Biochemist: The target is an Imm33 domain-containing immunity protein from Paraburkholderia, and the sequence may be only one domain of it. Its site poses a mixed problem: exposed aromatic rings sit among acidic side chains, with an arginine close by. A binder must cover greasy surface without burying charges unpaired. Ours is a minibinder of 63 residues that presents two helices.

Target: MSRENHPDDAMRTVCARFGATFAGCDMSLKVGISRNVGEGVRPIHGIRLEPEGDTCGWYIWAGEFRDDLDFFVPLHAAHLHQWAPLVVPYLGLARGWRFLITETYEDVWLDPQPPF
Starting design: QREREERRKYFRRLRTSAYTPLIKLYFLYLTGKKSPEETRKLAKEYEKRIKAYLAIIDKLEAQ

The predicted pose of the binder on its target:
């Protein structure tokens, strides 16, 4: 019954707002996330890479990217409802898409070809 | 004013995307596809290339 408030309605709304195809996200899979996302650091960045193993392909961080090996930790995507609810509506974007968000700002785009 | 904001957004996206190769490298490490030692070595090389690219972007934005 599509008339009920479906859990991924917010994800479909974000995808439609930016002209992006809705891919969805299996919330039982893992994301890579920096610890400072849950601490209120802004802005929050995300990029969706090719899913691999038990990941849905999302890598999420706040503020400046840090090149430490322990910067990203694995987290089941379903835990984002508690850890970082702000990012959840963006998780339905397809591989190659990025977001940059705060409570009052959003930008969503398809990542251009990297320089290398 | 609107054109200036769109131009700033364009260059911000380029700068953010310049880090994609480094993020991809780190998730290979996170998923067990690369050792910590190999990852650190490549990360140093990637950082040099990213820095050079960011300098080019800075010059383009200043025009």
């Amino acid at each position: 019954m599509s008339r009920e408030n479906h859990p991924d309605d917010a994800m479909r709304t974000v995808c439609a707002r930016f002209g992006a195809t809705f891919a969805g996200c299996d919330m039982s899979l893992k994301v890579g996330i920096s610890r400072n996302v849950g601490e209120g650091v802004r802005p929050i960045h995300g990029i969706r890479l090719e899913p691999e193993g038990d990941t849905c392909g999302w890598y999420i961080w706040a503020g400046e990217f840090r090149d430490d090996l322990d910067f990203f930790v694995p987290l089941h995507a379903a835990h984002l409802h508690q850890w970082a609810p702000l990012v959840v509506p963006y998780l339905g974007l397809a591989r190659g898409w990025r977001f940059l968000i705060t409570e009052t700002y959003e930008d969503v785009w398809l990542d251009p070809q990297p320089p290398f | 004013q609107r054109e200036r904001e769109e131009r700033r957004k364009y260059f911000r996206r380029l700068r953010t995307s310049a880090y994609t190769p480094l993020i991809k490298l780190y998730f290979l490490y996170l998923t067990g596809k690369k050792s910590p030692e190999e990852t650190r070595k490549l990360a140093k090389e990637y950082e040099k290339r990213i820095k050079a690219y960011l300098a080019i972007i800075d010059k383009l934005e200043a025009q």

Structural biologist: One caution first: all the structures and binding effects we discuss are computed predictions, and none has been measured. In the starting model, helix 1 does most of the work. R12 and R13 pair with target D107, I23 sits among I47, Y59, W61 and F65, and Y26 hydrogen-bonds to the backbone of D67. Helix 2 lies along D67, L69 and F116.

Biochemist: The first step is A43->L, on helix 2. What does the alanine do there?

Structural biologist: It has no lasting contact with the target. With leucine, predicted affinity is essentially unchanged, so the best design so far stays as it is. L43 does reach D67 and L69, but the added greasy contact brings no visible gain.

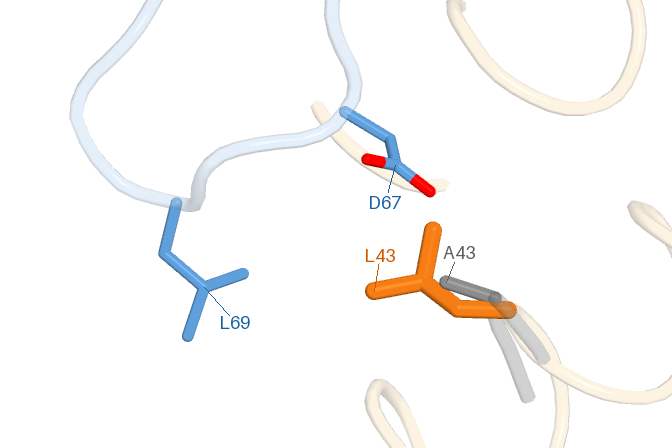
A43->L near target D67 and L69, with the old side chain gray, the new one orange and the target's residues blue. Only one of the repeated predictions is pictured each time, with dashes for its possible hydrogen bonds; the text follows the consensus of the predictions, so the two can differ.

Biochemist: Next is K24->L, on helix 1. K24 rests against target L49.

Structural biologist: This one scores level with the best design so far and isn't kept. L24 touches the same L49, so one plausible reading is that the lysine's charge was doing little here.

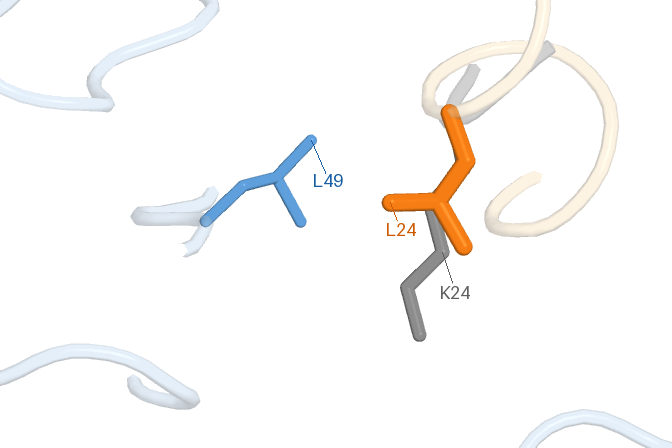
K24->L beside target L49.

Biochemist: Then a pair on helix 1, Y19->F plus L22->E. Y19 only grazes target F65, while L22 lies firmly against it.

Structural biologist: Predicted affinity falls steeply, and the pair is dropped. The model no longer places either new side chain reliably, so there are no new contacts to read. An acid facing F65 is a likely problem, since a charge gains nothing from a greasy ring, but the two substitutions were never separated.

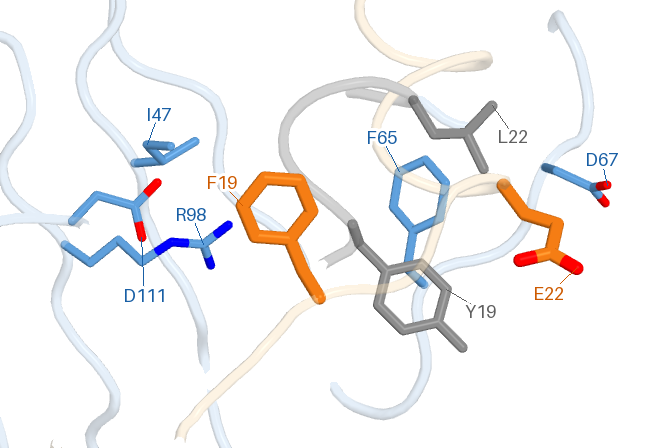
Y19->F plus L22->E, laid onto the earlier design's pose, near target I47, F65, D67, R98 and D111.

Biochemist: On helix 2, R49->F. The arginine lies along target F116.

Structural biologist: The result is a tie, and R49 stays. F49 meets the same F116, and Y53 now reaches it too, while S17 loses its hydrogen bond to D111 and Y46 loses F116. Those gains and losses may simply offset each other.

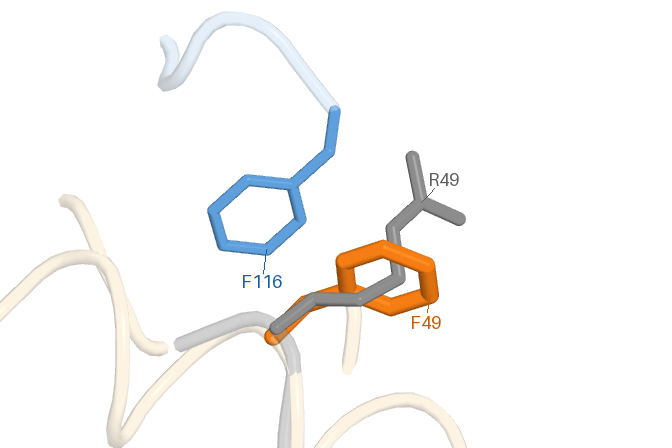
R49->F beside target F116.

Biochemist: E47->L, also on helix 2. E47 sits against target D67, so two acids are neighbors.

Structural biologist: Predicted affinity rises, and L47 is carried forward. Leucine still rests against D67, but without a negative charge of its own. Relief from repulsion between the two acids is the likely reason.

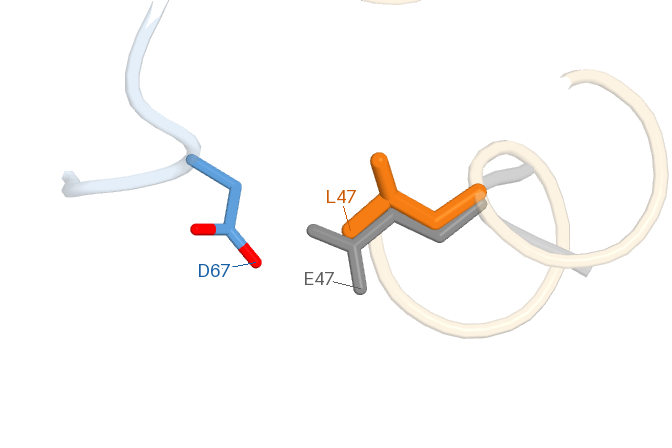
E47->L beside target D67.

Biochemist: With L47 in place, the next step is A18->L on helix 1. A18 has only marginal contact with P114 and F116 on the target.

Structural biologist: It scores below the best design so far, so A18 remains. L18 manages only slight contact with P115 and F116, while L14 loses P112, F27 loses L49 and Y53 loses P114. The larger side chain perhaps disturbs its surroundings without earning a contact of its own.

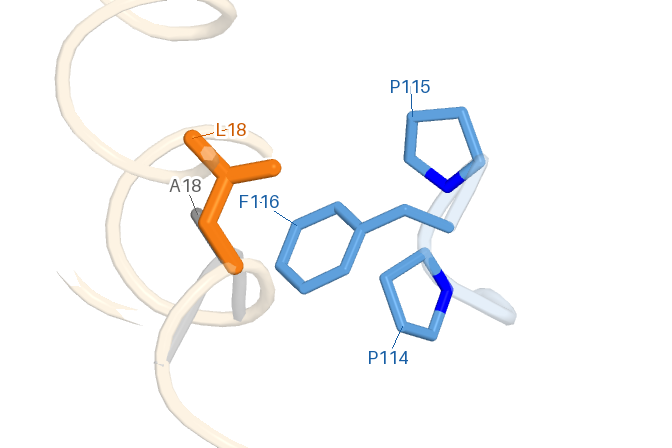
A18->L near target P114, P115 and F116.

Biochemist: T16->S, helix 1. The threonine's backbone hydrogen-bonds to target R98, and its side chain touches W109.

Structural biologist: Here predicted affinity improves, and S16 becomes part of the best design so far. The backbone bond to R98 survives, but the contact with W109 is gone. The contact list therefore doesn't explain the gain; a smaller side chain may just fit more easily.

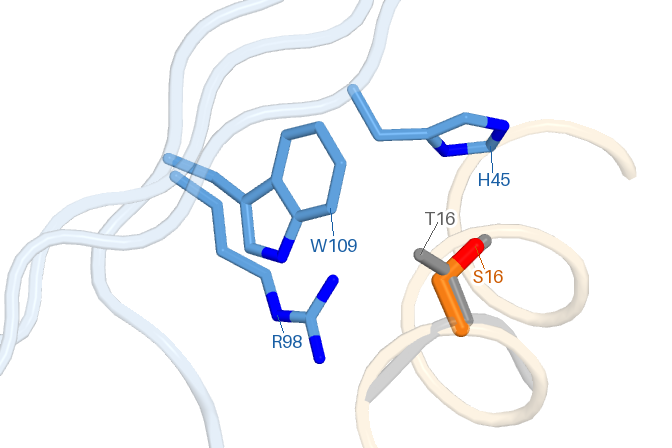
T16->S near target H45, R98 and W109.

Biochemist: R12->K keeps the positive charge on helix 1. R12 touches L100, hydrogen-bonds to Y105 and forms a salt bridge with D107, all on the target.

Structural biologist: The lysine version is predicted to bind less well, and R12 is retained. K12 keeps only L100. S16 picks up H45 and W109, yet that doesn't make up the difference. The loss of R12's polar partners probably matters, so charge alone seems not to be enough.

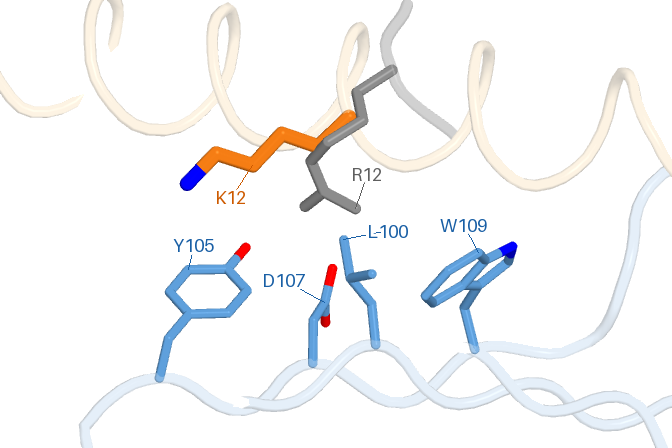
R12->K near target L100, Y105, D107 and W109.

Biochemist: One face over on helix 1, S17->F. S17 hydrogen-bonds to R98 and D111 and touches P112.

Structural biologist: Predicted affinity falls, so the serine stays. F17 lies against R98 and P112 but can't replace the hydrogen bonds, which is a reasonable explanation for the drop.

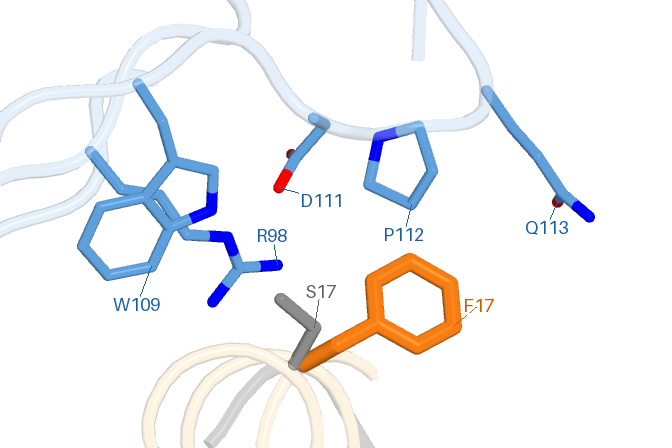
S17->F near target R98, W109, D111, P112 and Q113.

Biochemist: Now one change on each helix: Y29->N plus I50->V. Y29 touches target L69, and I50 touches F116.

Structural biologist: No clear difference, and neither is adopted. N29 has only a faint contact with L69, while V50 still meets F116. Perhaps neither original side chain contributes much, though a gain at one could hide a loss at the other.

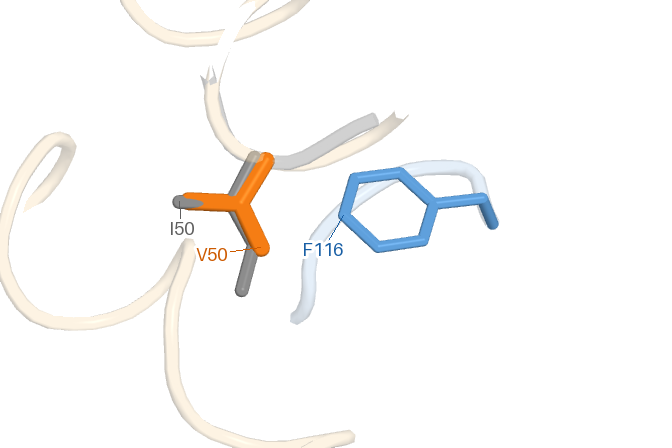
I50->V, from the step that also carries Y29->N, beside target F116.

Biochemist: F27->W on helix 1 together with R49->Y on helix 2. F27 lies against L49, E52 and Y59, and R49 against F116.

Structural biologist: This pair scores far below the best design so far and is set aside. W27 keeps E52 and Y59 and adds T55, but gives up L49; Y49 has no lasting target contact. The bulkier ring may fit poorly, but the pair can't tell us which substitution does the harm.

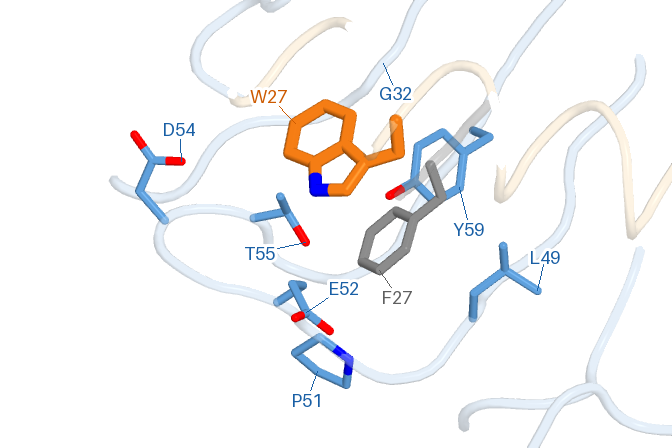
F27->W, from the step that also carries R49->Y, near target G32, L49, P51, E52, D54, T55 and Y59.

Biochemist: R13->L, helix 1. R13 forms a salt bridge with D107 and lies against W109.

Structural biologist: The predicted loss is large, and R13 stays. The model can't settle on a position for L13. As this is a single substitution, the drop belongs to it, and the likeliest cause is that D107 loses a positive partner.

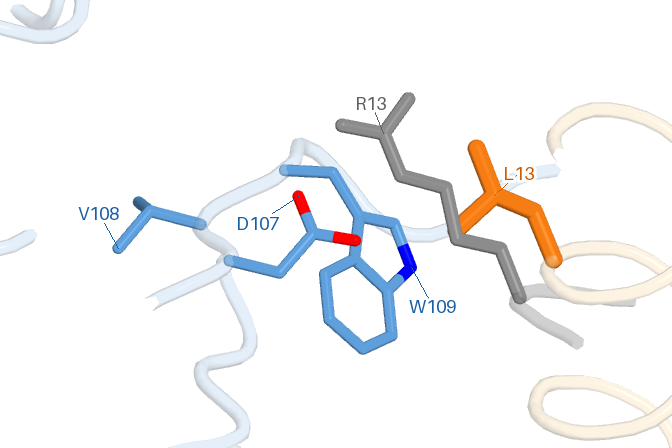
R13->L near target D107, V108 and W109.

Biochemist: Two more on helix 1, L14->V plus F27->N. L14 touches P112, and F27 still has L49, E52 and Y59.

Structural biologist: Together they come out even with the best design so far, which is left unchanged. V14 loses its hold on P112. N27 keeps L49 and Y59 and adds a hydrogen bond to Y59, so a polar side chain at 27 looks tolerable, at least in this pairing.

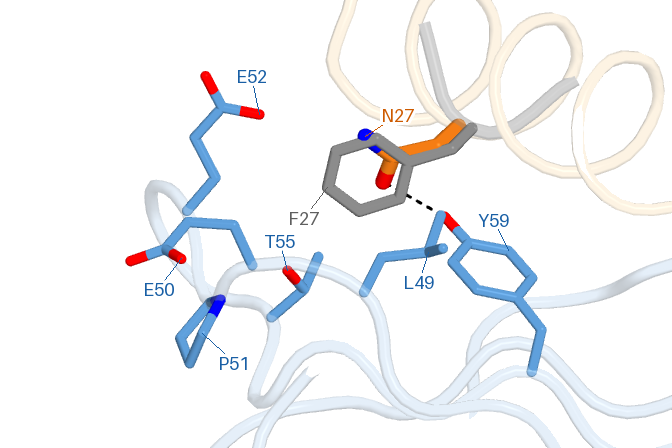
F27->N, from the step that also carries L14->V, near target L49, E50, P51, E52, T55 and Y59.

Biochemist: L30->M on helix 1 plus Y53->F on helix 2. L30 touches Y59 and F72; Y53 touches P114, P115 and F116.

Structural biologist: Predicted affinity drops, and both originals remain. M30 keeps Y59 but not F72, and F53 keeps only P115. Less contact on both helices fits the result, though the share of each is unknown.

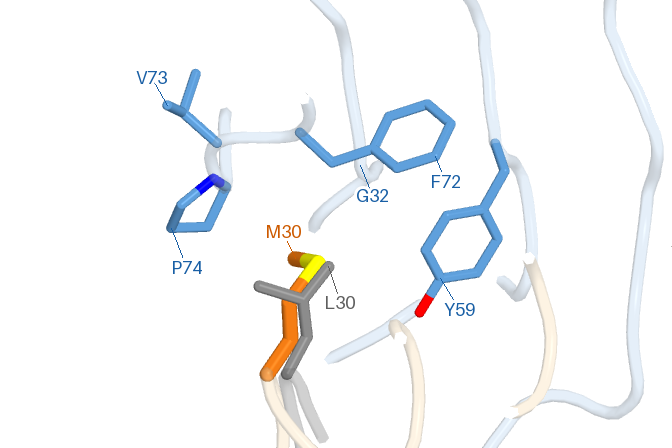
L30->M, from the step that also carries Y53->F, near target G32, Y59, F72, V73 and P74.

Biochemist: S17->L puts a different greasy side chain at 17, where the serine bonds to R98 and D111 and touches P112.

Structural biologist: This also scores below, and S17 stays. L17 touches R98 alone. As with phenylalanine, the serine's hydrogen bonds disappear, and that may be the cost.

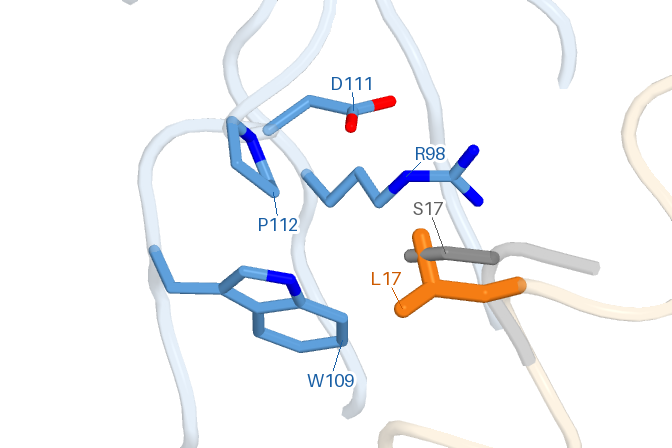
S17->L near target R98, W109, D111 and P112.

Biochemist: F27->K comes with A43->L. F27 has its contacts with L49, E52 and Y59; A43 still has none that last.

Structural biologist: Predicted affinity rises, and both K27 and L43 are carried forward. K27 keeps all three neighbors, adds a salt bridge with E52 and hydrogen-bonds to the backbone of E50. L43 reaches D67 and L69. A positive charge facing an acid is the likely benefit, but F27->K was never tried alone. A43->L was, in an earlier background, and made no clear difference.

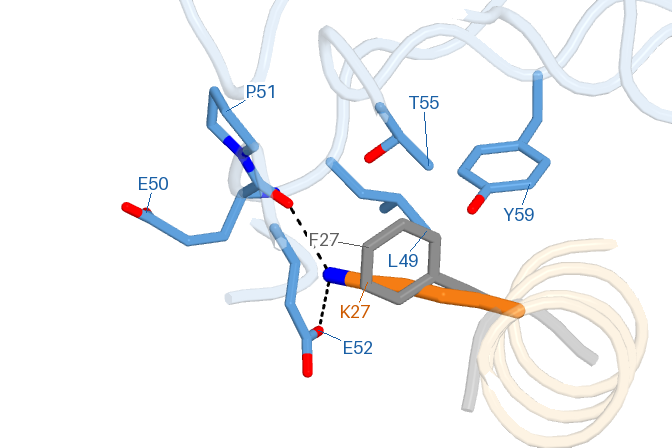
F27->K, from the step that also carries A43->L, near target L49, E50, P51, E52, T55 and Y59.

Biochemist: In that new background, S17->I. The serine now has just slight contact with R98 and W109.

Structural biologist: It's a draw, and S17 is kept. I17 lies against R98 and P112, while K27 loses its salt bridge with E52. Here the serine had no hydrogen bonds left to lose, which may be why this greasy residue costs nothing clear.

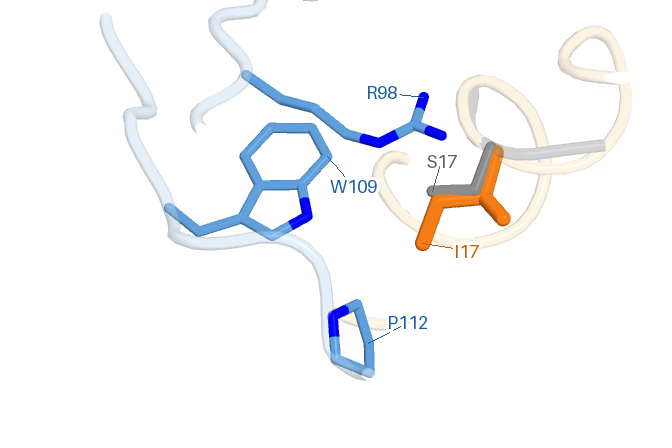
S17->I near target R98, W109 and P112.

Biochemist: S16->T, on helix 1. S16 now hydrogen-bonds to H45 and touches W109.

Structural biologist: Threonine scores below, so S16 stays. T16 keeps the H45 bond and touches H45, W61 and W109, but Y19 loses W61 and Y26 loses F65. The extra bulk may disturb those aromatic neighbors. This agrees with the earlier gain from threonine to serine.

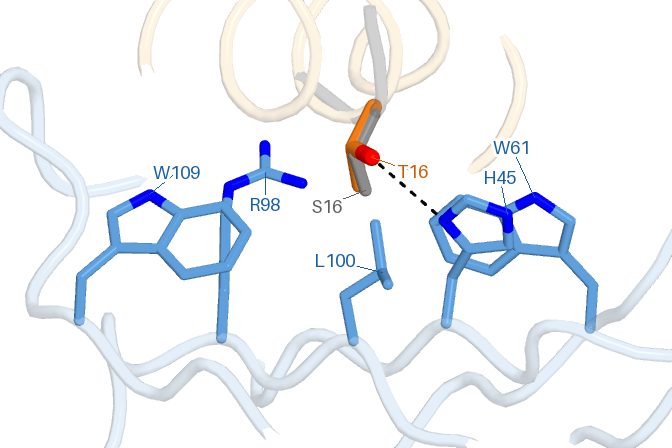
S16->T near target H45, W61, R98, L100 and W109.

Biochemist: And I23->V, also on helix 1, where I23 lies among Y59, W61, F65 and F72?

Structural biologist: Predicted affinity barely moves, and I23 is retained. V23 loses only F72, so a slightly smaller greasy side chain appears to serve almost as well.

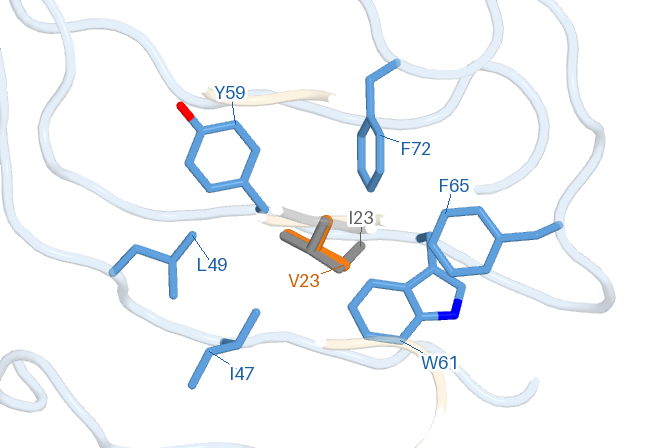
I23->V near target I47, L49, Y59, W61, F65 and F72.

Biochemist: So which design finishes best?

Structural biologist: The one carrying E47->L, T16->S, F27->K and A43->L. It is predicted to bind far better than the start, with a confidently modelled interface.

Final design: QREREERRKYFRRLRSSAYTPLIKLYKLYLTGKKSPEETRKLLKEYLKRIKAYLAIIDKLEAQ

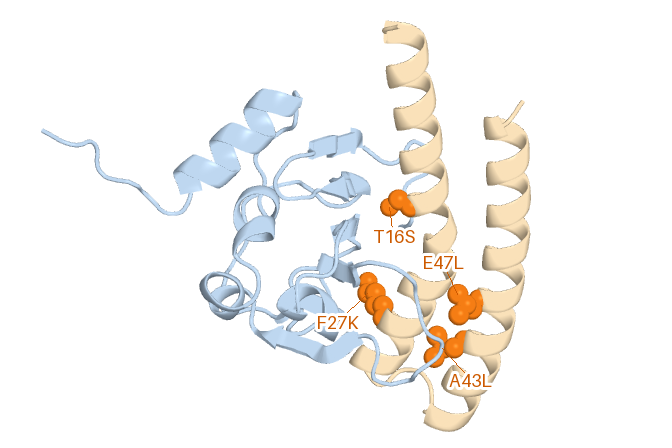
The whole final complex, with the target pale blue, the binder pale orange and the side chains that differ from the start shown as orange spheres.

Biochemist: What, then, does this target want from a binder?

Structural biologist: The predictions favor positive charge where the target is acidic. R13 facing D107 is the clearest case, and arginine at 12, bonded to Y105, is preferred over lysine. Lysine at 27 suits E52 and the backbone of E50, though its gain came jointly with L43. Tryptophan at 27 is a poor bet, with the doubt that R49->Y came along.

Over the aromatic patch, the model favors greasy side chains: I23 or valine among Y59, W61 and F65, and L22 against F65. Y26 adds hydrogen bonds to the backbone of R66 and D68, though it was never varied.

Position 16 favors small serine over threonine. At 17, phenylalanine and leucine cost affinity and isoleucine gains nothing, so serine is a sound choice. A18 is also better left small.

On helix 2, leucine at 47 beats glutamate beside D67, and leucine at 43 is at least harmless. The main things to avoid are an acid facing D67, the loss of R13's charge, and added bulk where helix 1 needs small residues. An acid facing F65 also looks unwise, though it was tried only alongside Y19->F.